Side-chain swaps in a minibinder for a streptococcal DUF3284 protein

The target is a DUF3284 domain-containing protein from Streptococcus.

Target sequence: MEIIKTADVSITALFQVVTDSLKRDYHENTLKKLTDEAIVPGLNYIKTFGSSQQHQIKVVVENFDAPNQYVVSFHSNRGKQTISYHFKALEANKTLIAYAQDLQASDIFQKGNRFLMNTVFKKSIEKQTQAQLDALVMHAKDLDTSEKERQS

Starting binder sequence: SDEEEAERLIELASEAFDKFLDEGDKELVPLIKALLIELFGLDDPEEREFFSEFVEDFVEESYVIKETQSGVPDRKRKKQ

Co-folded model of the target and the binder:
Amino acid sequence: MEIIKTADVSITALFQVVTDSLKRDYHENTLKKLTDEAIVPGLNYIKTFGSSQQHQIKVVVENFDAPNQYVVSFHSNRGKQTISYHFKALEANKTLIAYAQDLQASDIFQKGNRFLMNTVFKKSIEKQTQAQLDALVMHAKDLDTSEKERQS
Amino acid sequence: SDEEEAERLIELASEAFDKFLDEGDKELVPLIKALLIELFGLDDPEEREFFSEFVEDFVEESYVIKETQSGVPDRKRKKQ
């Protein structure tokens, strides 16, 4: 799945929202604080889930090239899901956002995962992804507003 | 007709999945599984068991991934 949109926010604010999200999630799952210097390709941590916390997913930062690219993957016994953010500054307060989400299912789950993603749940996943990108833009606008007030 | 019933079951499953992604209500997972088992008319107990586990894992992984991506933006929005 791919989404391309233009947003009236700075590239720096967009990337900071993504960075803040990663730092928060890392801390919630490791109880450690993530510094900017520690965010490099290969950084990873485990999240647990399920009714009795019996399932695990490994989060891997595949690329972190501020302010233009953030690529993260989620690894489970079912496969690998990769989420990619690419940002390009068009103007100081106008940024192109390219979002991509790809699922590489394991051999035994590949057909079932592809069916659920592309048929039954496709519409809901697209709706949820659009809402997440809208929230990203909204929080980036808040950061841009705060930065302008600090500089005035 | 069978097509109208299938479309209704897909819509109900999709609505339940969408609500689960929004709210995290784990009671929606059994509903999604039951709707999809009915949609595909699975009669073999072994096929139903594999499919049920497959659907549950897919649905719960989708929630974890969504939660990971939206933790800071959603929380920051709610705090204002």

Every structure here is a prediction, and every verdict on binding is inferred from those predictions, with nothing measured.

Trial 1. We begin with F40V+G71W, which ranks about level with the starting design, our baseline. In the binder's second helix, F40 rests against the target's F115, whereas the smaller valine only grazes L116. In the loop after the third helix, tryptophan replaces a glycine that hardly reaches the target, and spreads over target residues including V17, Y85, A135 and L136. Meanwhile, the binder's D18 and D22 lose hydrogen bonds to the target's Q128. Gains and losses may cancel, and we keep neither swap.

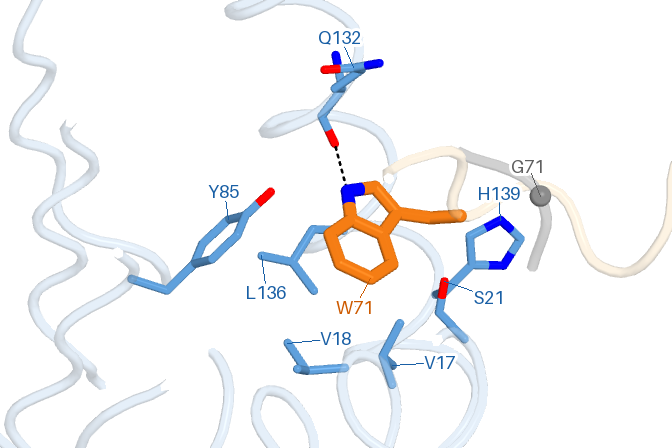
G71W near the target's V17, Y85, A135-side neighbour L136 and H139, with the old binder laid onto the new pose, the old residue gray, the new one orange and target residues blue. The close-ups each come from a single predicted structure, whose polar contacts are dashed; the text counts only contacts that most of the models share.

Trial 2. F17I+D57N ranks lower than the baseline. From the first helix, the binder's F17 lies across the target's F121, S124 and I125, and isoleucine retains only F121. On the third helix, N57 trades the aspartate's contact with the target's R78 for a hydrogen bond to H55. Losing the ring's broad coverage is a plausible cost, though so is removing a negative charge beside an arginine.

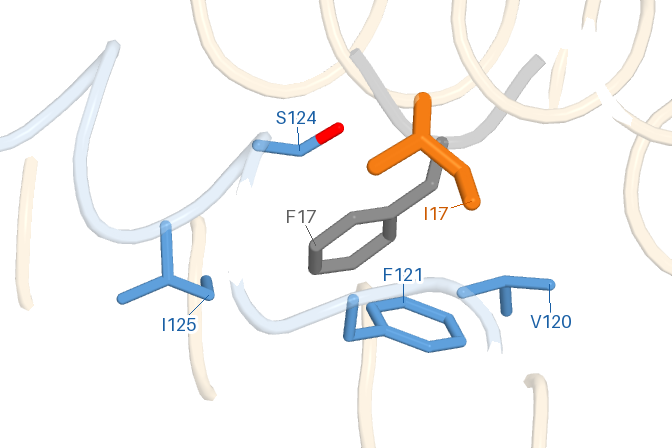
F17I beside the target's V120, F121, S124 and I125.

Trial 3. With E61K+T68D, the design scores below the baseline. Both positions are on the binder's third helix. E61 forms a salt bridge with the target's R78 and leans on F49; lysine gives up both, while still hydrogen bonding to S76. D68 gains a salt bridge to the target's K47, but loses the threonine's contact with F74 and sits close to the negative D25. Each swap introduces charge near a like charge on the target, which may explain the drop.

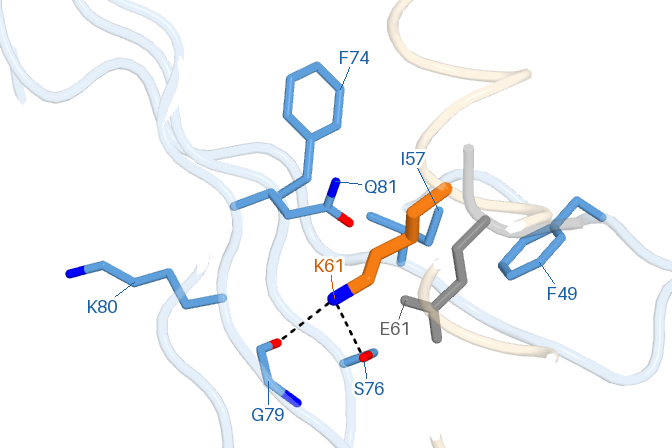
E61K among the target's F49, I57, S76, G79 and Q81.

Trial 4. I65S+V72Q also falls below the baseline. The binder's I65, on the third helix, nestles against the target's F74 and Q81. Serine still touches F74 and hydrogen bonds to Q81, but offers far less nonpolar surface. In the loop, Q72 exchanges the valine's contact with the target's S21 for a hydrogen bond to H139. The new hydrogen bonds apparently do not repay the loss of hydrophobic side chains.

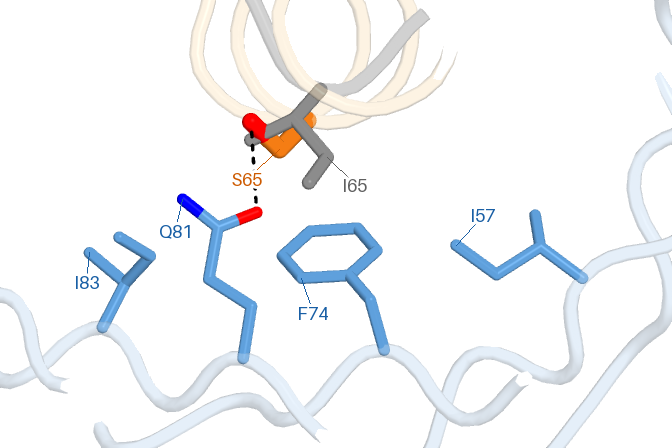
I65S facing the target's I57, F74, Q81 and I83.

Trial 5. Next is L21A+F58Y, and it ranks lower. Alanine at the binder's position 21 still meets the target's Q128, though the neighbouring D22 loses its hydrogen bond there. On the third helix, Y58 keeps the phenylalanine's contacts with the target's L116, M117 and F121, and drops N113. A hydroxyl may be unwelcome on this greasy patch, but trimming the leucine could equally be responsible.

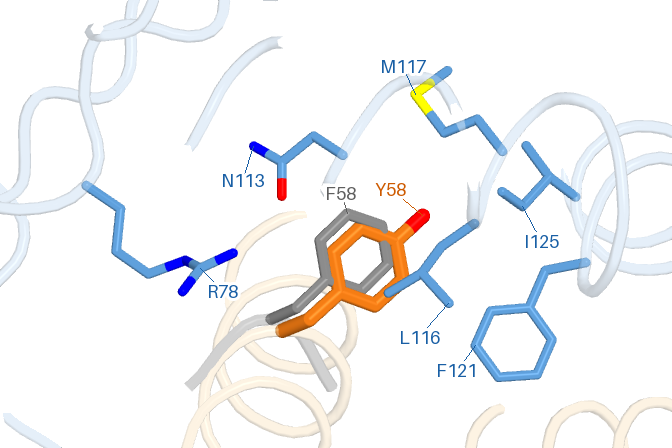
F58Y against the target's N113, L116, M117 and F121.

Trial 6. F58T+V72F comes out roughly even with the baseline. Threonine at the binder's position 58 lets go of the target's N113, L116 and M117, keeping F121 and adding a hydrogen bond to R78. In the loop, F72 reaches beyond the target's S21 to V17, A135, L136 and H139. One reading is that the ring gained in the loop makes up for the ring removed from the helix, so a tie need not mean that either swap is neutral.

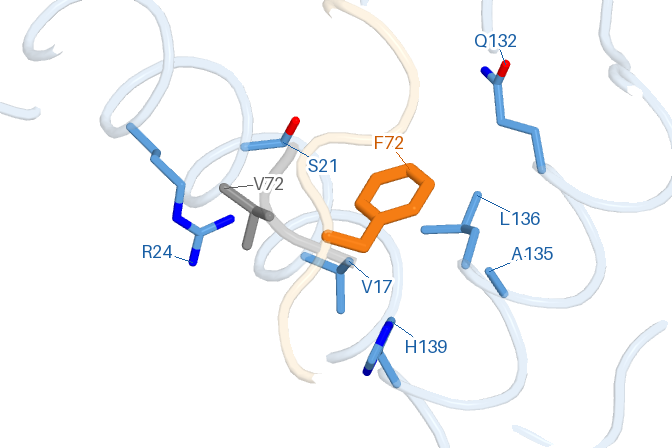
V72F with the target's V17, S21, A135, L136 and H139.

Trial 7. The ranking hardly moves with F17Y+T68I. The binder's Y17 covers the target's F121, S124 and I125 just as phenylalanine does. I68 gives up the threonine's hydrogen bonds to the target's S21 and K47, but lies against D25, K47 and F74. This suggests that position 17 has room for a hydroxyl on its ring, and that nonpolar contact can stand in for hydrogen bonding at 68. The baseline is unchanged.

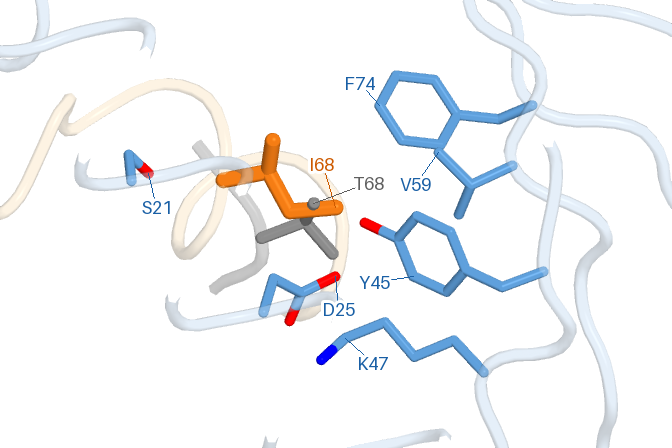
T68I among the target's S21, D25, K47 and F74.

Trial 8. S14D+Q69A ranks higher than the baseline. On the binder's first helix, S14 only skims the target, while D14 hydrogen bonds with both the side chain and the backbone of the target's S124; the binder's D18 gives up its own bond to that serine. On the third helix, Q69 touches the target's I83 and Q132. Alanine instead sits against F74 and I83, with its backbone hydrogen bonded to Y85. A better polar anchor and a snugger fit could both contribute, and we carry both swaps into the new baseline.

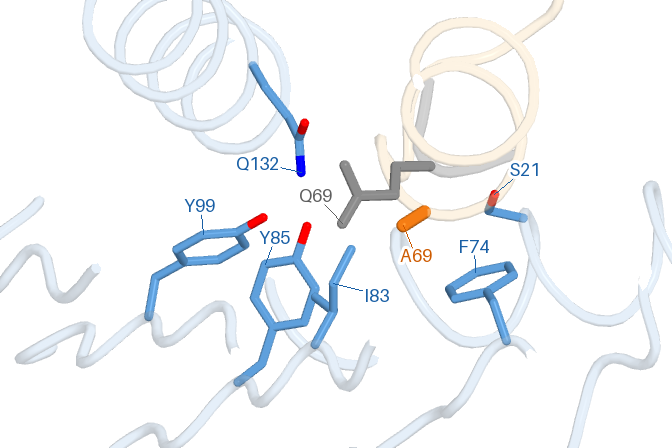
Q69A near the target's F74, I83, Y85 and Q132.

Trial 9. I10M+I65D scores far below this new baseline. The binder's I10 rests on the target's V120 from the first helix, and methionine scarcely makes contact. D65 stays beside the target's F74 and Q81 but loses I57, bringing a charge onto a largely nonpolar strand surface, where shedding water is likely to be costly. Together with trial 4, this hints that position 65 wants a hydrophobic side chain, although neither trial changes it alone.

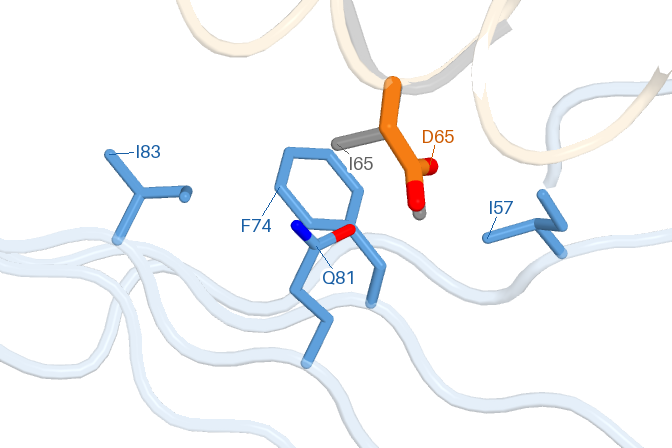
I65D beside the target's I57, F74, Q81 and I83.

Trial 10. For F40M+D57E, the result is a score above the baseline. The binder's M40 touches the target's F115, as the phenylalanine does. E57, longer than aspartate but with the same charge, moves from the target's R78 to lie against H55. Flexible methionine may settle more comfortably against the target's ring, but the contacts give no clear explanation for the gain. Both swaps join the baseline, alongside S14D and Q69A.

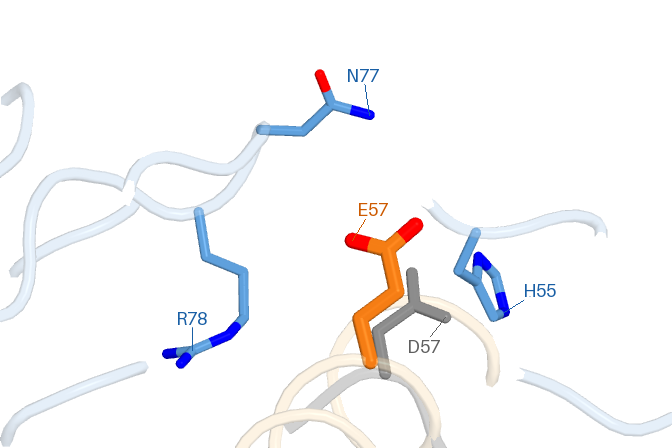
D57E near the target's H55, N77 and R78.

Trial 11. A13S+A69D ranks neither higher nor lower to any real degree. The binder's position 13, on the first helix, only brushes the target's V120 and F121 with either residue. D69 loses the alanine's contact with the target's F74, but keeps I83 and makes hydrogen bonds with Y85 and Q132. Those polar partners probably let this spot accommodate a charge. With nothing gained overall, the baseline keeps both alanines.

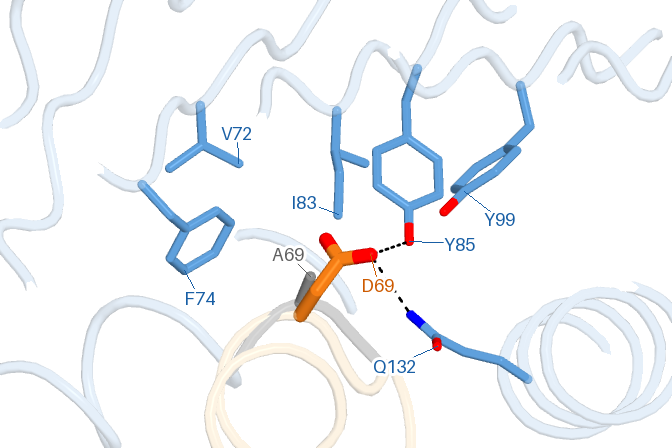
A69D among the target's F74, I83, Y85 and Q132.

Trial 12. I10D+M40L ranks far lower than the baseline. Aspartate at the binder's position 10 all but loses the target's V120, replacing a hydrophobic partner for that valine with a charge. L40 preserves the contact with the target's F115, while elsewhere the binder's K66 loses its hydrogen bond to Q128. Position 10 is the more obvious suspect, since trial 9 weakens the same contact, but a poorer fit for branched leucine at 40 remains possible.

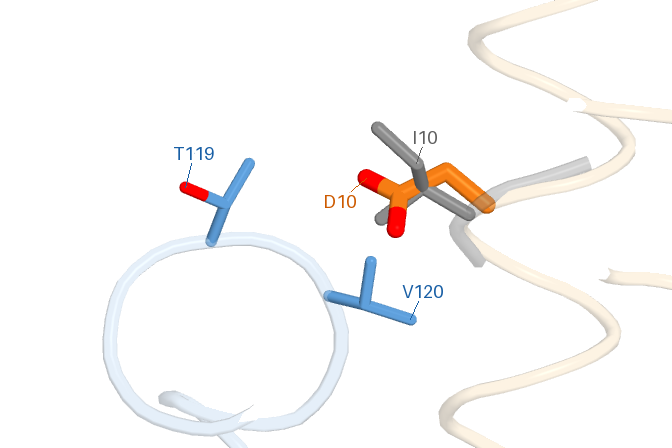
I10D next to the target's T119 and V120.

Trial 13. With I10P+F54L, the ranking goes down. Proline makes little contact with the target's V120, and may also disturb the binder's first helix because it has no backbone amide hydrogen. On the third helix, F54 spans the target's R78, F109, G112, N113 and L116, whereas leucine holds only F109. The binder's F58 also loses the target's R78 and L116, and M40 shifts from F115 to L116. Both swaps thin out the packing, so either could account for the result.

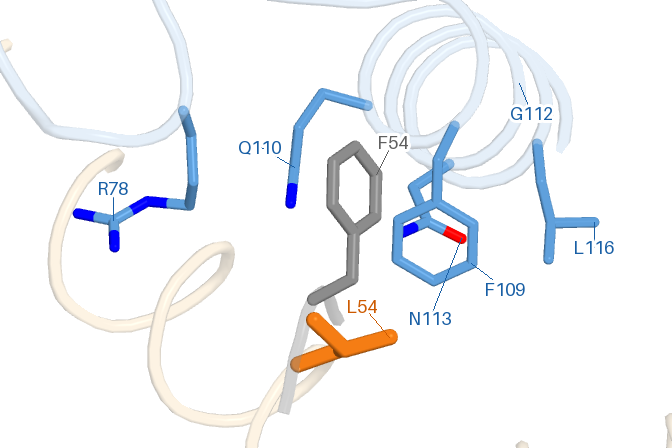
F54L with the target's R78, F109, G112, N113 and L116.

Trial 14. T68M+S70W scores much the same as the baseline. Near the end of the binder's third helix, M68 gives up the threonine's hydrogen bond to the target's K47 and its contact with V59, keeps F74, and reaches L22 and D25. W70, for all its size, touches only the target's Q132, as serine does. The binder's A69 loses the target's F74 and I83, so the added bulk seems to redistribute contact without improving it. Neither swap is kept.

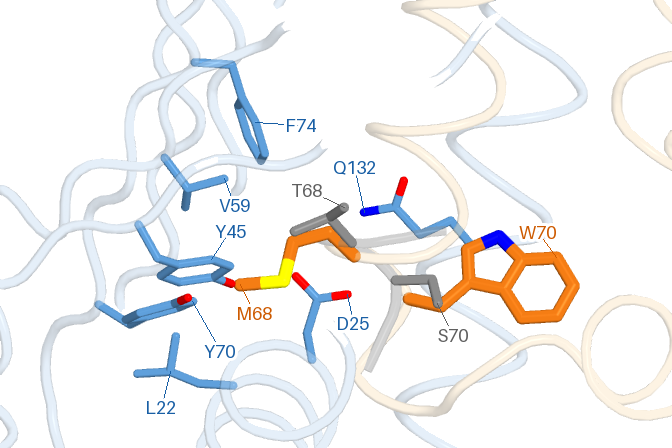
T68M+S70W with the target's L22, D25, V59, F74 and Q132.

Trial 15. F51Y+F54L lands far below the baseline. The binder's L54 reaches the target's F109 and G112 but misses R78, N113 and L116, again covering less than the flat aromatic ring. Position 51, also on the third helix, has no consistent contact with the target as either phenylalanine or tyrosine, yet the binder's M40 comes away from the target's F115. If the added hydroxyl does harm, it presumably acts indirectly, perhaps through the packing between the binder's own helices.

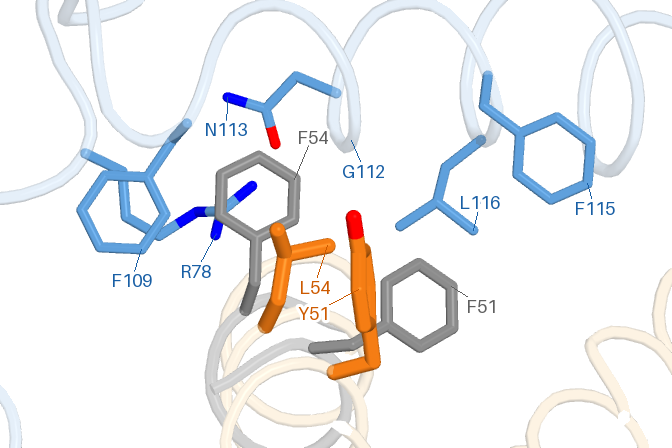
F51Y+F54L near the target's R78, F109, G112, N113, F115 and L116.

Trial 16. L36V+E61I leaves the ranking essentially where it is. On the binder's second helix, shortening L36 loosens its contact with the target's V120, which the binder's L39 now picks up. I61 loses the glutamate's hydrogen bond to the target's S76 and salt bridge to R78, but lies against F49 and I57, while the binder's E57 takes over the bridge to R78. Neighbours appear to cover for both losses, and unlike the lysine of trial 3, isoleucine brings no positive charge toward the arginine. The baseline stands.

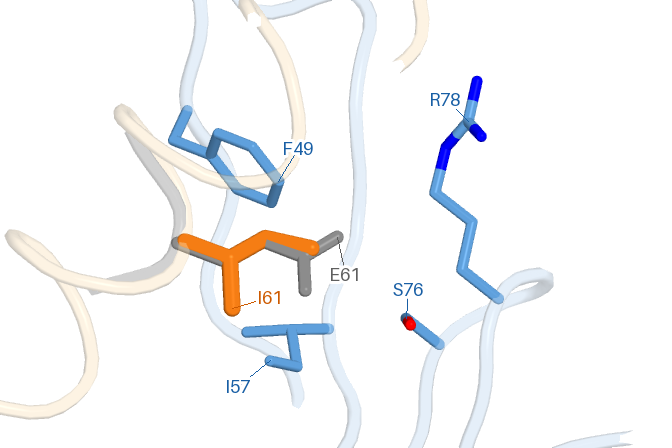
E61I among the target's F49, I57, S76 and R78.

Trial 17. The pair F58L+G71P ranks lower. The binder's L58 meets the same target residues as phenylalanine: R78, L116, M117 and F121. P71 gains contact with the target's V17, A135, L136 and H139, though the binder's V72 loses A135, A69 loses F74 and K66 no longer bonds to Q128. Leucine may fill its space less completely, or rigid proline may shift the end of the helix. Touching more of the target with the loop evidently does not guarantee a higher rank.

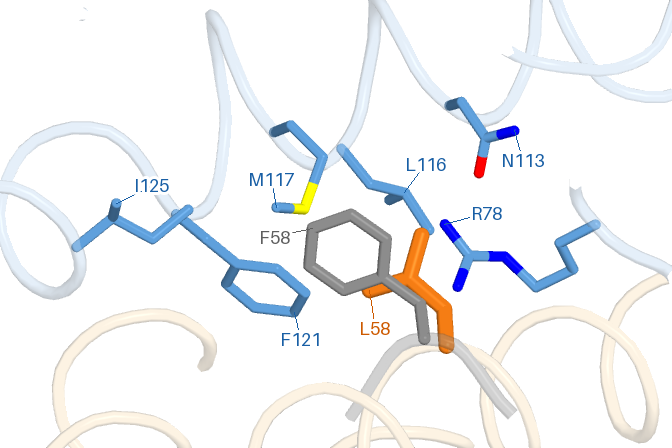
F58L against the target's R78, L116, M117 and F121.

Trial 18. F51V+V59F scores far below the baseline. On the binder's third helix, V51 stays clear of the target, and F59 touches the target's F121 just as valine does, so the direct contacts explain little. As in trial 15, the binder's M40 loses the target's F115 and K66 loses its bond to Q128. Shrinking one side chain and enlarging another may upset the binder's own core, and with it the placement of its helices.

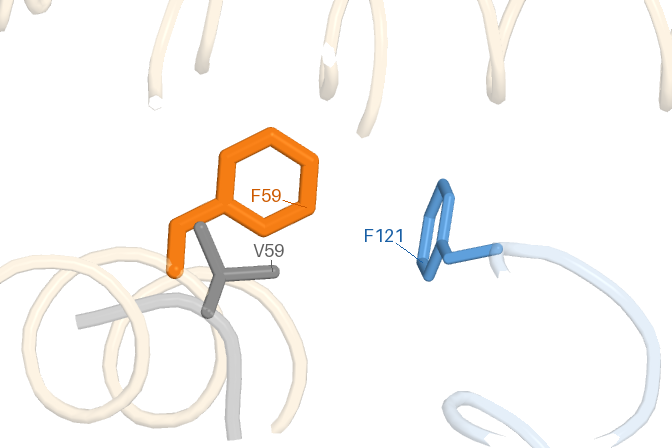
V59F beside the target's F121.

Trial 19. A13T+F58V ranks far lower than the baseline. The binder's T13 now touches the target's V120, while I10 loses that contact. V58 keeps the target's R78 and L116 but no longer reaches M117 or F121, and the binder's D22 and K66 both lose hydrogen bonds to Q128. Uncovering the hydrophobic patch is a likely cost. Threonine at 58 does tie in trial 6, but it keeps F121 and comes with a new ring in the loop. Both swaps here also put beta-branched residues into helices, which generally disfavor them.

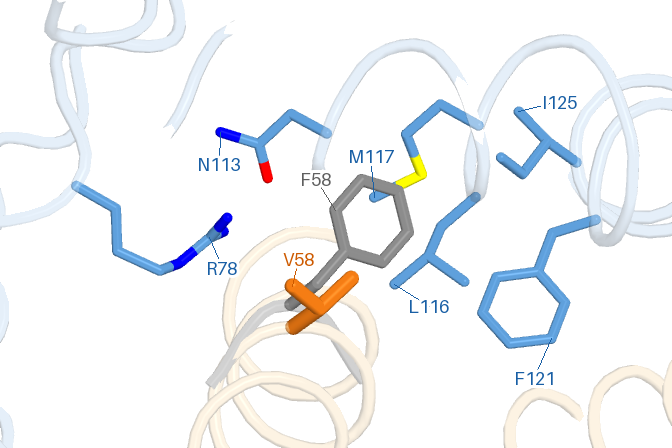
F58V with the target's R78, L116, M117 and F121.

The best design overall is the baseline from trial 10, carrying S14D+F40M+D57E+Q69A. It ranks far higher than the starting design, and its interface is predicted with confidence.

Final binder sequence: SDEEEAERLIELADEAFDKFLDEGDKELVPLIKALLIELMGLDDPEEREFFSEFVEEFVEESYVIKETASGVPDRKRKKQ

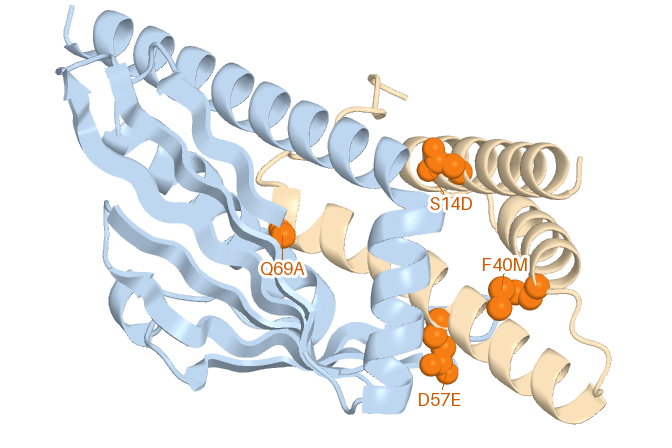
The whole final complex, with the target pale blue, the binder pale orange and the side chains that differ from the start as orange spheres.

So what does this target want? Since the swaps come in pairs, the lessons for single positions are inferences. The predictions favor hydrophobic cover over the target's helical surface from F109 to F121: isoleucine at binder position 10 against V120, an aromatic ring at 17 against F121, methionine at 40 against F115, and phenylalanines at 54 and 58 over L116 and its neighbours. On the target's strands, they favor isoleucine at binder position 65 and a small alanine at 69, both near F74 and I83.

Around that nonpolar centre, the favored design places the binder's D14 at the target's S124, D18 at K127 and Q128, E57 by H55 and E61 at R78. There appears to be some freedom, with designs tying when they carry isoleucine at binder position 61, isoleucine or methionine at 68, aspartate at 69, or an aromatic residue at 71 or 72.

The predictions argue against polar or charged residues at binder position 65, against replacing I10, and against shrinking the rings at 17, 54 or 58 without compensation. They also suggest keeping like charges away from the target's R78 and D25, and leaving the binder's F51 and V59 alone, since a side chain with little or no target contact may still hold the binding surface in shape.